# Designing a nanobody against a Priestia DUF4097 protein

The target is a DUF4097 family beta strand repeat-containing protein from Priestia, or possibly one domain of it: MRKSKSLIVQTKSGDITVDYKRSPSSLALKTTSLSSDITIALNGFREKKHTQTVRTGIIGEVAHKADIKSKEGTIHIHH

The starting binder is a nanobody (VHH): QVQLVESGGGSVQAGGSLRLSCAASGSTSSINELGWYRQAPGKQRELVAAISSGGSTDYADFVKGRFTISRDNAKNTVYLQMNSLKPEDTAVYYCKARTIYYEEVRITVHYWGQGTQVTVSS

This is the structural model for those sequences.
Amino acid sequence: MRKSKSLIVQTKSGDITVDYKRSPSSLALKTTSLSSDITIALNGFREKKHTQTVRTGIIGEVAHKADIKSKEGTIHIHH
Amino acid sequence: QVQLVESGGGSVQAGGSLRLSCAASGSTSSINELGWYRQAPGKQRELVAAISSGGSTDYADFVKGRFTISRDNAKNTVYLQMNSLKPEDTAVYYCKARTIYYEEVRITVHYWGQGTQVTVSS
Repeated sequence: MRKSKSLIVQTKSGDITVDYKRSPSSLALKTTSLSSDITIALNGFREKKHTQTVRTGIIGEVAHKADIKSKEGTIHIHH
Repeated sequence: QVQLVESGGGSVQAGGSLRLSCAASGSTSSINELGWYRQAPGKQRELVAAISSGGSTDYADFVKGRFTISRDNAKNTVYLQMNSLKPEDTAVYYCKARTIYYEEVRITVHYWGQGTQVTVSS
């Protein structure tokens, strides 16, 4: 049985943009930033956790994971 | 994992010149564009000039031929030569690097320097 693919992006200070050509139909997403500037614009996103520095959630039935971190920069995820 | 360090800022009288430098370190092979932005108090950060890895340049309209961007690939350094400075050029000048990665999605990371103050007095 093949493992689910995962996306891991981590930087200290960079501002990260993740651009999906089409909004994913299944995703477990974790985003972390001390900047508190995290924007998630994906269809069907159901947020599970939202603190000053962390946003997590899922889309559909979880088959793929993304873990996006920027210690000091912004995170913008859209389609 | 790109770090940018600016230098060369300072105070000059109108009509003077300054040369800004930005040294890049870390994963510099992934950089597809280096540039300079500026931000005056109470204003939004705006593009001044950018240079691509292929050498193409882009300048904001307000530059009007007064500034020149260049790079030294051996030193991983980008420069901004600023001539005929005006008081409205007073701002913090930031170096910016853009990296682009393609996997299943497009991932763009923007890196910023700490900024260097340029003050032009009349």

The site comprises target strand residues Leu7, Val9, Thr11 and Asp15 through Asp19, plus loop residues Lys12, Ser13, Gly14 and Tyr20. Numbering is sequential along each chain and follows no antibody scheme.

The binder's CDR3 loop pairs with the target like an extra strand: Arg106, Thr108 and His110 form backbone hydrogen bonds with target Asp19, Thr17 and Asp15, respectively. Alternating with them, binder Val105, Ile107, Val109 and Tyr111 rest against the target.

All structures and binding outcomes here are computed predictions, and none comes from an experiment. Each trial modifies the parent, the best design so far, and its replacements are carried forward only if it ranks higher.

## Trial 1: Val105 to Lys, Val109 to Leu, Tyr111 to Thr

Q: What happens with Lys105, Leu109 and Thr111 in the binder?

A: Predicted binding is weaker. In the parent, Val105 contacts target Val18 and Tyr20, Val109 meets target Gly14 and Ile16, and Tyr111 lies against that glycine. The variant cannot be placed reliably, so its contacts offer no explanation.

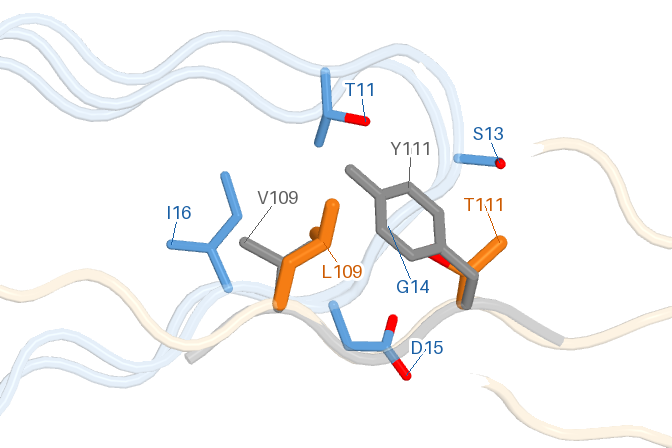
Val109 to Leu and Tyr111 to Thr are overlaid on the parent's pose, with old side chains gray, new ones orange, and target residues including Gly14 and Ile16 blue. In every panel, a dashed line is a polar contact in that particular model; the text goes by what most predictions agree on, which may be fewer bonds.

## Trial 2: His110 to Arg

Q: How does the binder fare with arginine at 110?

A: It ranks higher and becomes the parent. Arg110 keeps the backbone bond to target Asp15 and adds a hydrogen bond to target Thr17, which may contribute here without being essential. Elsewhere, binder Gln1 gains a hydrogen bond to the backbone of target Ser13, while binder Glu104 loses its salt bridge to target Lys5.

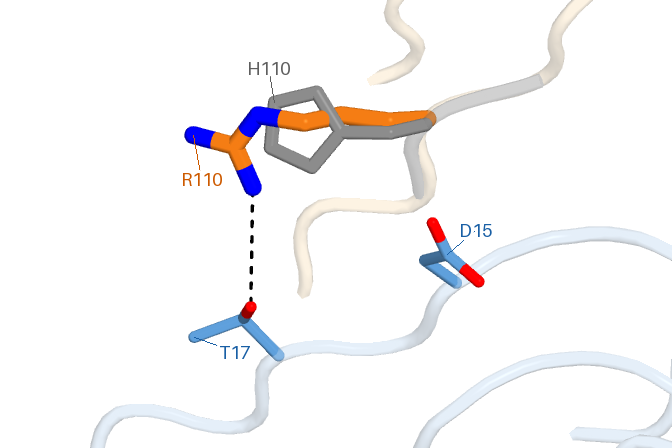
His110 to Arg is shown beside target Asp15 and Thr17.

## Trial 3: Arg106 to Lys, Ile107 to Leu, Arg110 to Ala

Q: What do Lys106, Leu107 and Ala110 do together?

A: They are expected to hurt. The backbone bonds survive, but position 106 loses its packing and salt bridge with target Asp19, and 110 loses its bond to target Thr17. Leu107 touches target Val9 but no longer Leu7, and binder Gln1 lets go of target Lys12 and Ser13. Any of these losses could matter.

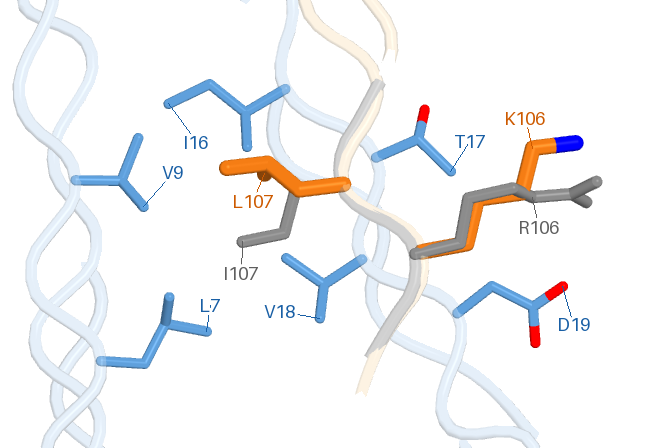
Ile107 to Leu and Arg106 to Lys appear with target Leu7, Val9 and Asp19.

## Trial 4: Glu104 to Asp, Val105 to Leu

Q: What follows from a shorter acid at 104 and leucine at 105?

A: The design ranks lower. Glu104 has no stable contact in the parent, and Asp104 only grazes target Lys5. Leu105 meets target Val18 and Tyr20 as valine does, but the binder shifts and its Gln1 loses target Lys12 and Ser13. That displacement may be the cost.

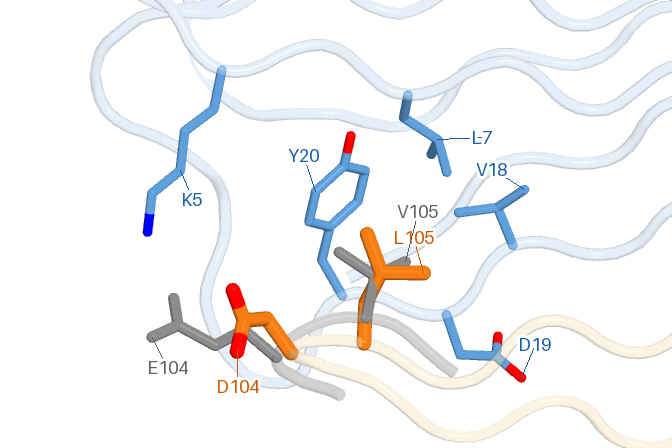
Val105 to Leu and Glu104 to Asp are drawn with target Lys5, Val18 and Tyr20.

## Trial 5: Arg106 to Asn, Tyr111 to Trp

Q: How does a binder with Asn106 and Trp111 compare?

A: Predicted binding is much weaker. Neutral Asn106 keeps the backbone bond to target Asp19 but gives up arginine's packing and salt bridge there, and binder Gln1 loses its bond to the target Ser13 backbone. New contacts do not compensate: Trp111 reaches target Thr11 as well as Gly14, and binder Ile107 adds target Val18.

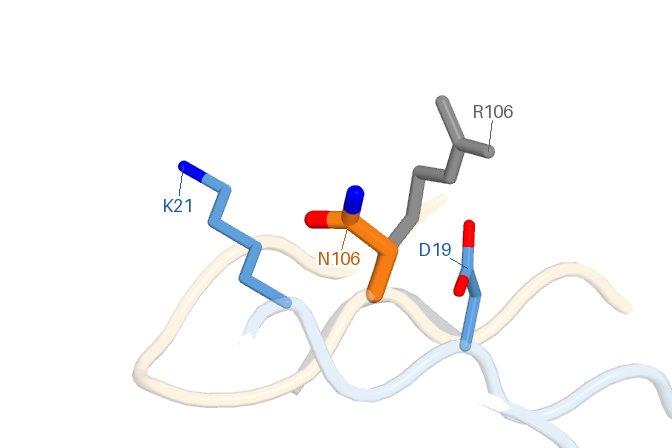
Arg106 to Asn is shown near target Asp19 and Lys21.

## Trial 6: Glu103 to Pro

Q: What does proline do at CDR3 position 103?

A: The ranking is about the same, so the parent stays. Glu103 forms a salt bridge with target Lys5, whereas proline makes no lasting contact. That charge pair seems dispensable.

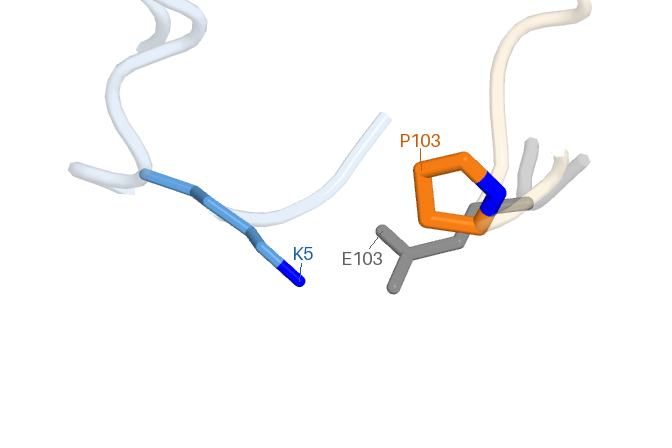
Glu103 to Pro appears beside target Lys5.

## Trial 7: Val105 to Phe, Arg110 to Ala, Tyr111 to Met

Q: What comes of combining Phe105, Ala110 and Met111?

A: The variant ranks far lower. It adopts a different pose, in which Phe105 lacks valine's contacts with target Val18 and Tyr20. The backbone at 110 pairs with target Thr17 instead of Asp15, and residue 111 moves from target Gly14 to Val9 and Thr11. This suggests that the strand pairing slips out of register.

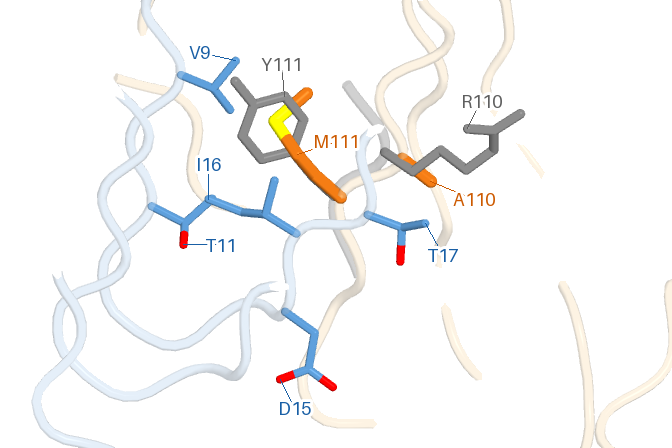
Tyr111 to Met and Arg110 to Ala are shown near target Val9, Thr11, Asp15 and Thr17, with the parent overlaid on the new pose.

## Trial 8: Ser53 to Asn, Val109 to Ile

Q: What is the effect of Asn53 in CDR2 with Ile109 in CDR3?

A: Predicted binding is stronger, and both replacements enter the parent. Neither residue at 53 steadily touches the target, while Ile109 contacts target Gly14 and Ile16 just as valine does. Its extra carbon may fill that space better, though the two replacements are not tested separately.

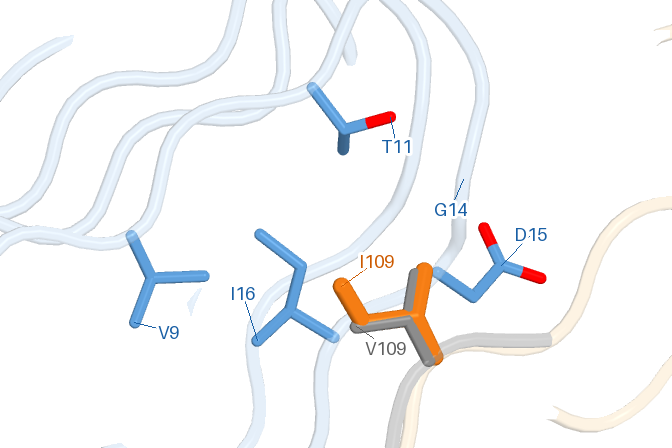
Val109 to Ile is drawn with target Thr11, Gly14 and Ile16.

## Trial 9: Arg106 to Tyr, Thr108 to Ile, Arg110 to Tyr

Q: How do Tyr106, Ile108 and Tyr110 fare at the strand-pairing positions?

A: This set is expected to hurt. The backbone bonds persist and Tyr106 gains contact with target Lys21, but Tyr110 lacks arginine's hydrogen bond to target Thr17. Less polar side chains may be a poorer match for target Asp15, Thr17 and Asp19.

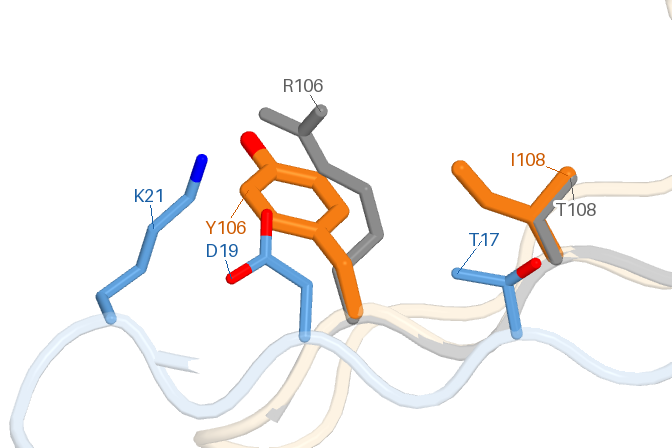
Arg106 to Tyr and Thr108 to Ile appear with target Thr17, Asp19 and Lys21.

## Trial 10: Asp58 to Asn

Q: What happens when asparagine replaces this CDR2 acid?

A: Predicted binding is essentially unchanged, and the parent keeps Asp58. Neither side chain engages the target consistently, which probably explains why the charge matters little.

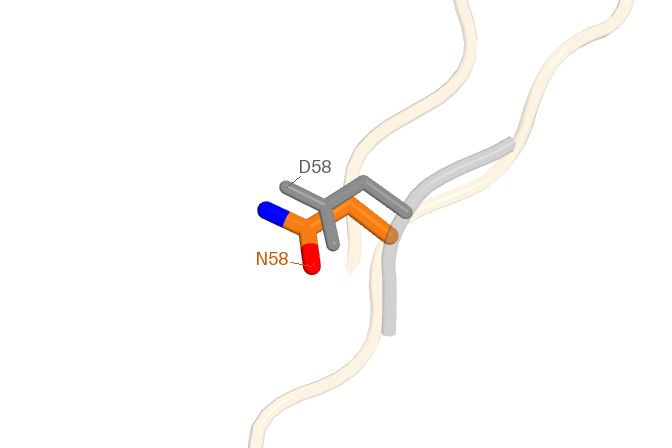
Asp58 to Asn is shown with no target residue near enough to draw.

## Trial 11: Ile109 to Thr

Q: How does threonine compare with isoleucine at 109?

A: It ranks lower. Thr109 still touches target Gly14 but loses target Ile16. Both side chains branch at the beta carbon, but threonine is smaller and polar, so this spot likely favors nonpolar bulk.

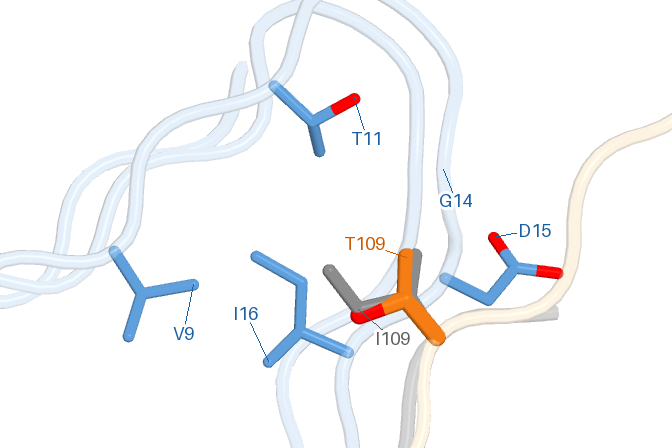
Ile109 to Thr is drawn beside target Gly14 and Ile16.

## Trial 12: Asn53 to Ser, Glu104 to Pro, Arg110 to Asp

Q: What results from restoring Ser53 while introducing Pro104 and Asp110?

A: The combination is expected to help and becomes the parent. Position 53 still has no steady contact, while Pro104 settles against target Leu7, giving a previously unengaged position a nonpolar partner. Asp110 keeps the backbone bond to target Asp15 but drops the bond to target Thr17, so neither that bond nor a positive charge appears necessary. The proline contact is a plausible source of the gain, but no trial isolates it.

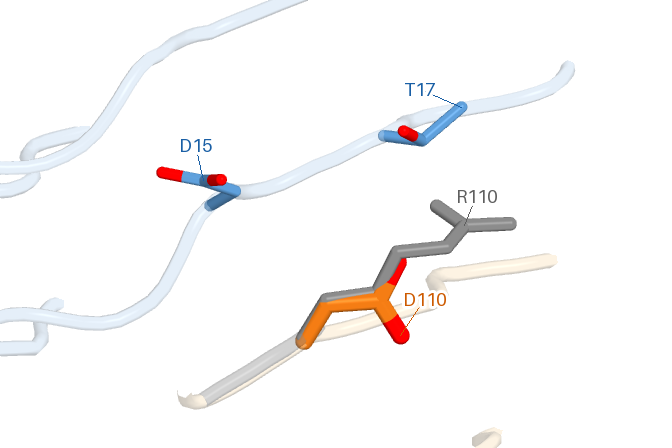
Arg110 to Asp appears with target Asp15 and Thr17.

## Trial 13: Ile109 to His

Q: What does histidine do at 109?

A: Predicted binding becomes far weaker. In this parent, Ile109 touches target Thr11, Gly14 and Ile16, of which histidine retains only Ile16. Its flat, polar ring probably fits poorly, and new contacts from binder Gln1 to target Thr11 and binder Tyr111 to target Ser13 do not make up for it.

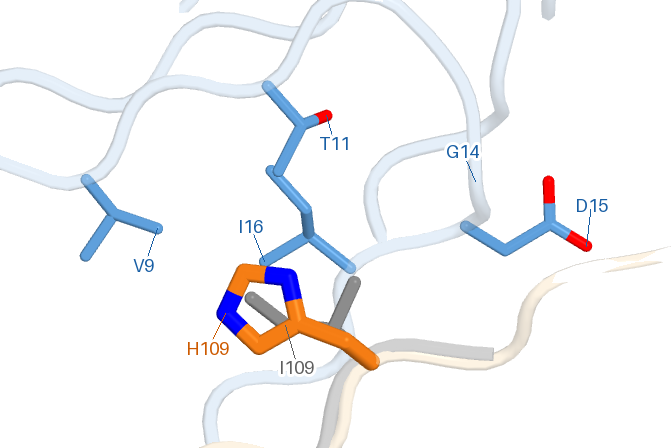
Ile109 to His is shown among target Thr11, Gly14 and Ile16.

## Trial 14: Arg106 to Pro

Q: Where does a binder with Pro106 rank?

A: It ranks lower. The pose changes, and residue 106 trades its backbone bond with target Asp19 for one with target Lys21, lying against that lysine and target Arg22. Proline has no backbone NH to donate, which likely disrupts the original pairing.

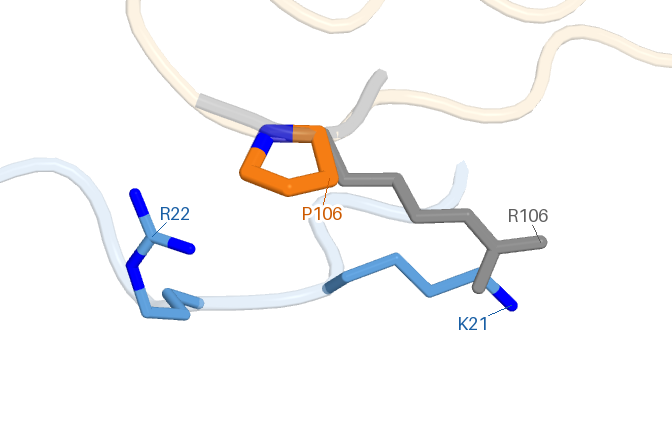
Arg106 to Pro is shown near target Lys21 and Arg22, with the parent overlaid on the new pose.

## Trial 15: Thr108 to Val, Ile109 to Thr

Q: What about Val108 together with Thr109?

A: The pair is expected to hurt. Val108 preserves the backbone bond to target Thr17, but Thr109 loses target Thr11 and Ile16, keeping only Gly14. Binder Gln1 also loses target Lys12. Binder Val105 gains target Val18 and binder Arg106 regains its salt bridge to target Asp19, yet the outcome echoes that of Thr109 alone.

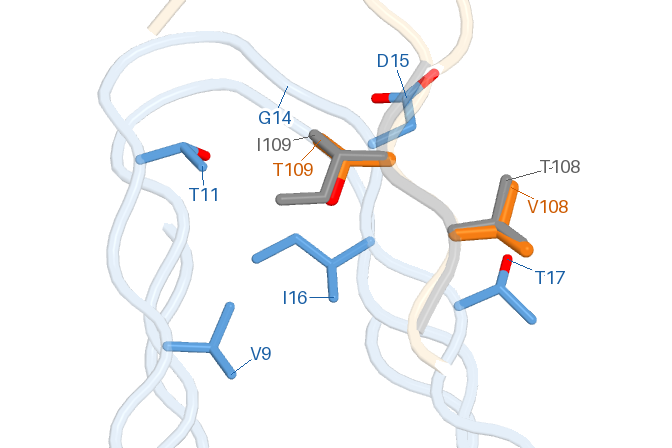
Ile109 to Thr and Thr108 to Val appear with target Thr11, Gly14, Ile16 and Thr17.

## Trial 16: Pro104 to Ile, Ile109 to Leu

Q: How do Ile104 and Leu109 affect the design?

A: Binding is predicted to be weaker. Residue 104 moves from target Leu7 to Lys5, and binder Gln1 loses target Lys12. Leu109 holds target Ile16 but misses Thr11 and Gly14. Leucine and isoleucine are the same size, so branching may matter, although the replacement at 104 could also be responsible.

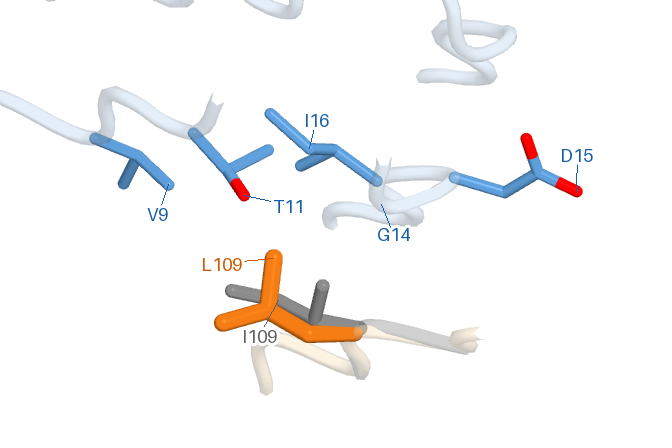
Ile109 to Leu is drawn with target Thr11, Gly14 and Ile16.

## Trial 17: Val105 to Arg, Ile109 to Leu, Asp110 to Asn

Q: What do Arg105, Leu109 and Asn110 produce?

A: The design ranks much lower. Arg105 touches target Val18 as well as Tyr20, but brings a charge to a largely nonpolar patch. Leu109 again keeps only target Ile16. Asn110 retains the backbone bond to target Asp15, while binder framework residue Trp112 loses its hydrogen bond to that aspartate. The individual costs cannot be separated.

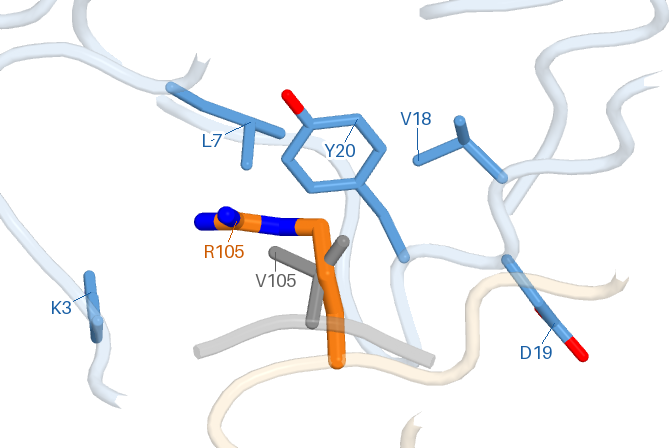
Val105 to Arg is shown near target Leu7, Val18 and Tyr20.

## The final design

The best design comes from trial 12: QVQLVESGGGSVQAGGSLRLSCAASGSTSSINELGWYRQAPGKQRELVAAISSGGSTDYADFVKGRFTISRDNAKNTVYLQMNSLKPEDTAVYYCKARTIYYEPVRITIDYWGQGTQVTVSS

It differs from the start by Glu104 to Pro, Val109 to Ile and His110 to Asp. Its predicted binding is far stronger than the starting design's, and its interface is modelled with confidence.

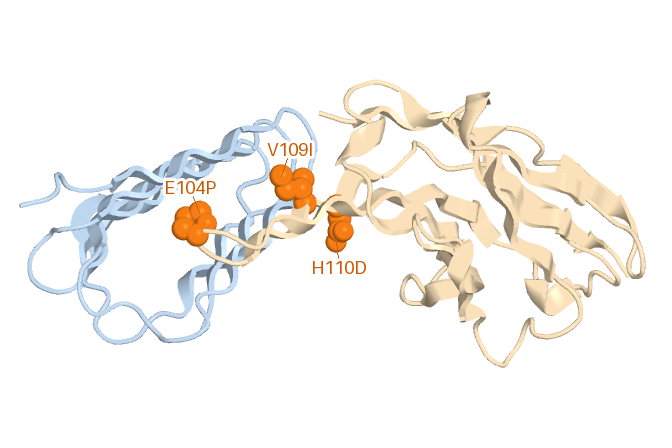
The whole final complex shows the target in pale blue and the binder in pale orange, with side chains that differ from the start as orange spheres.

## What this target wants from a binder

The predictions favor a CDR3 strand whose backbone at 106, 108 and 110 pairs with target Asp19, Thr17 and Asp15. Arg106 and Thr108 remain the preferred residues, while 110 accommodates either Arg or Asp. From the binder's framework, Gln1 adds hydrogen bonds to target Lys12 and Ser13, and Trp112 to target Asp15.

For packing, they favor Pro104 against target Leu7, Val105 against target Tyr20, Ile107 across target Leu7, Val9 and Val18, and Tyr111 over target Gly14, though these preferences rest on combined replacements. The clearest preference is for nonpolar, beta-branched Ile109 against target Thr11, Gly14 and Ile16.

The predictions argue against Thr or His at 109 and Pro at 106. With less certainty, they also disfavor Leu109 and larger or charged side chains at 105.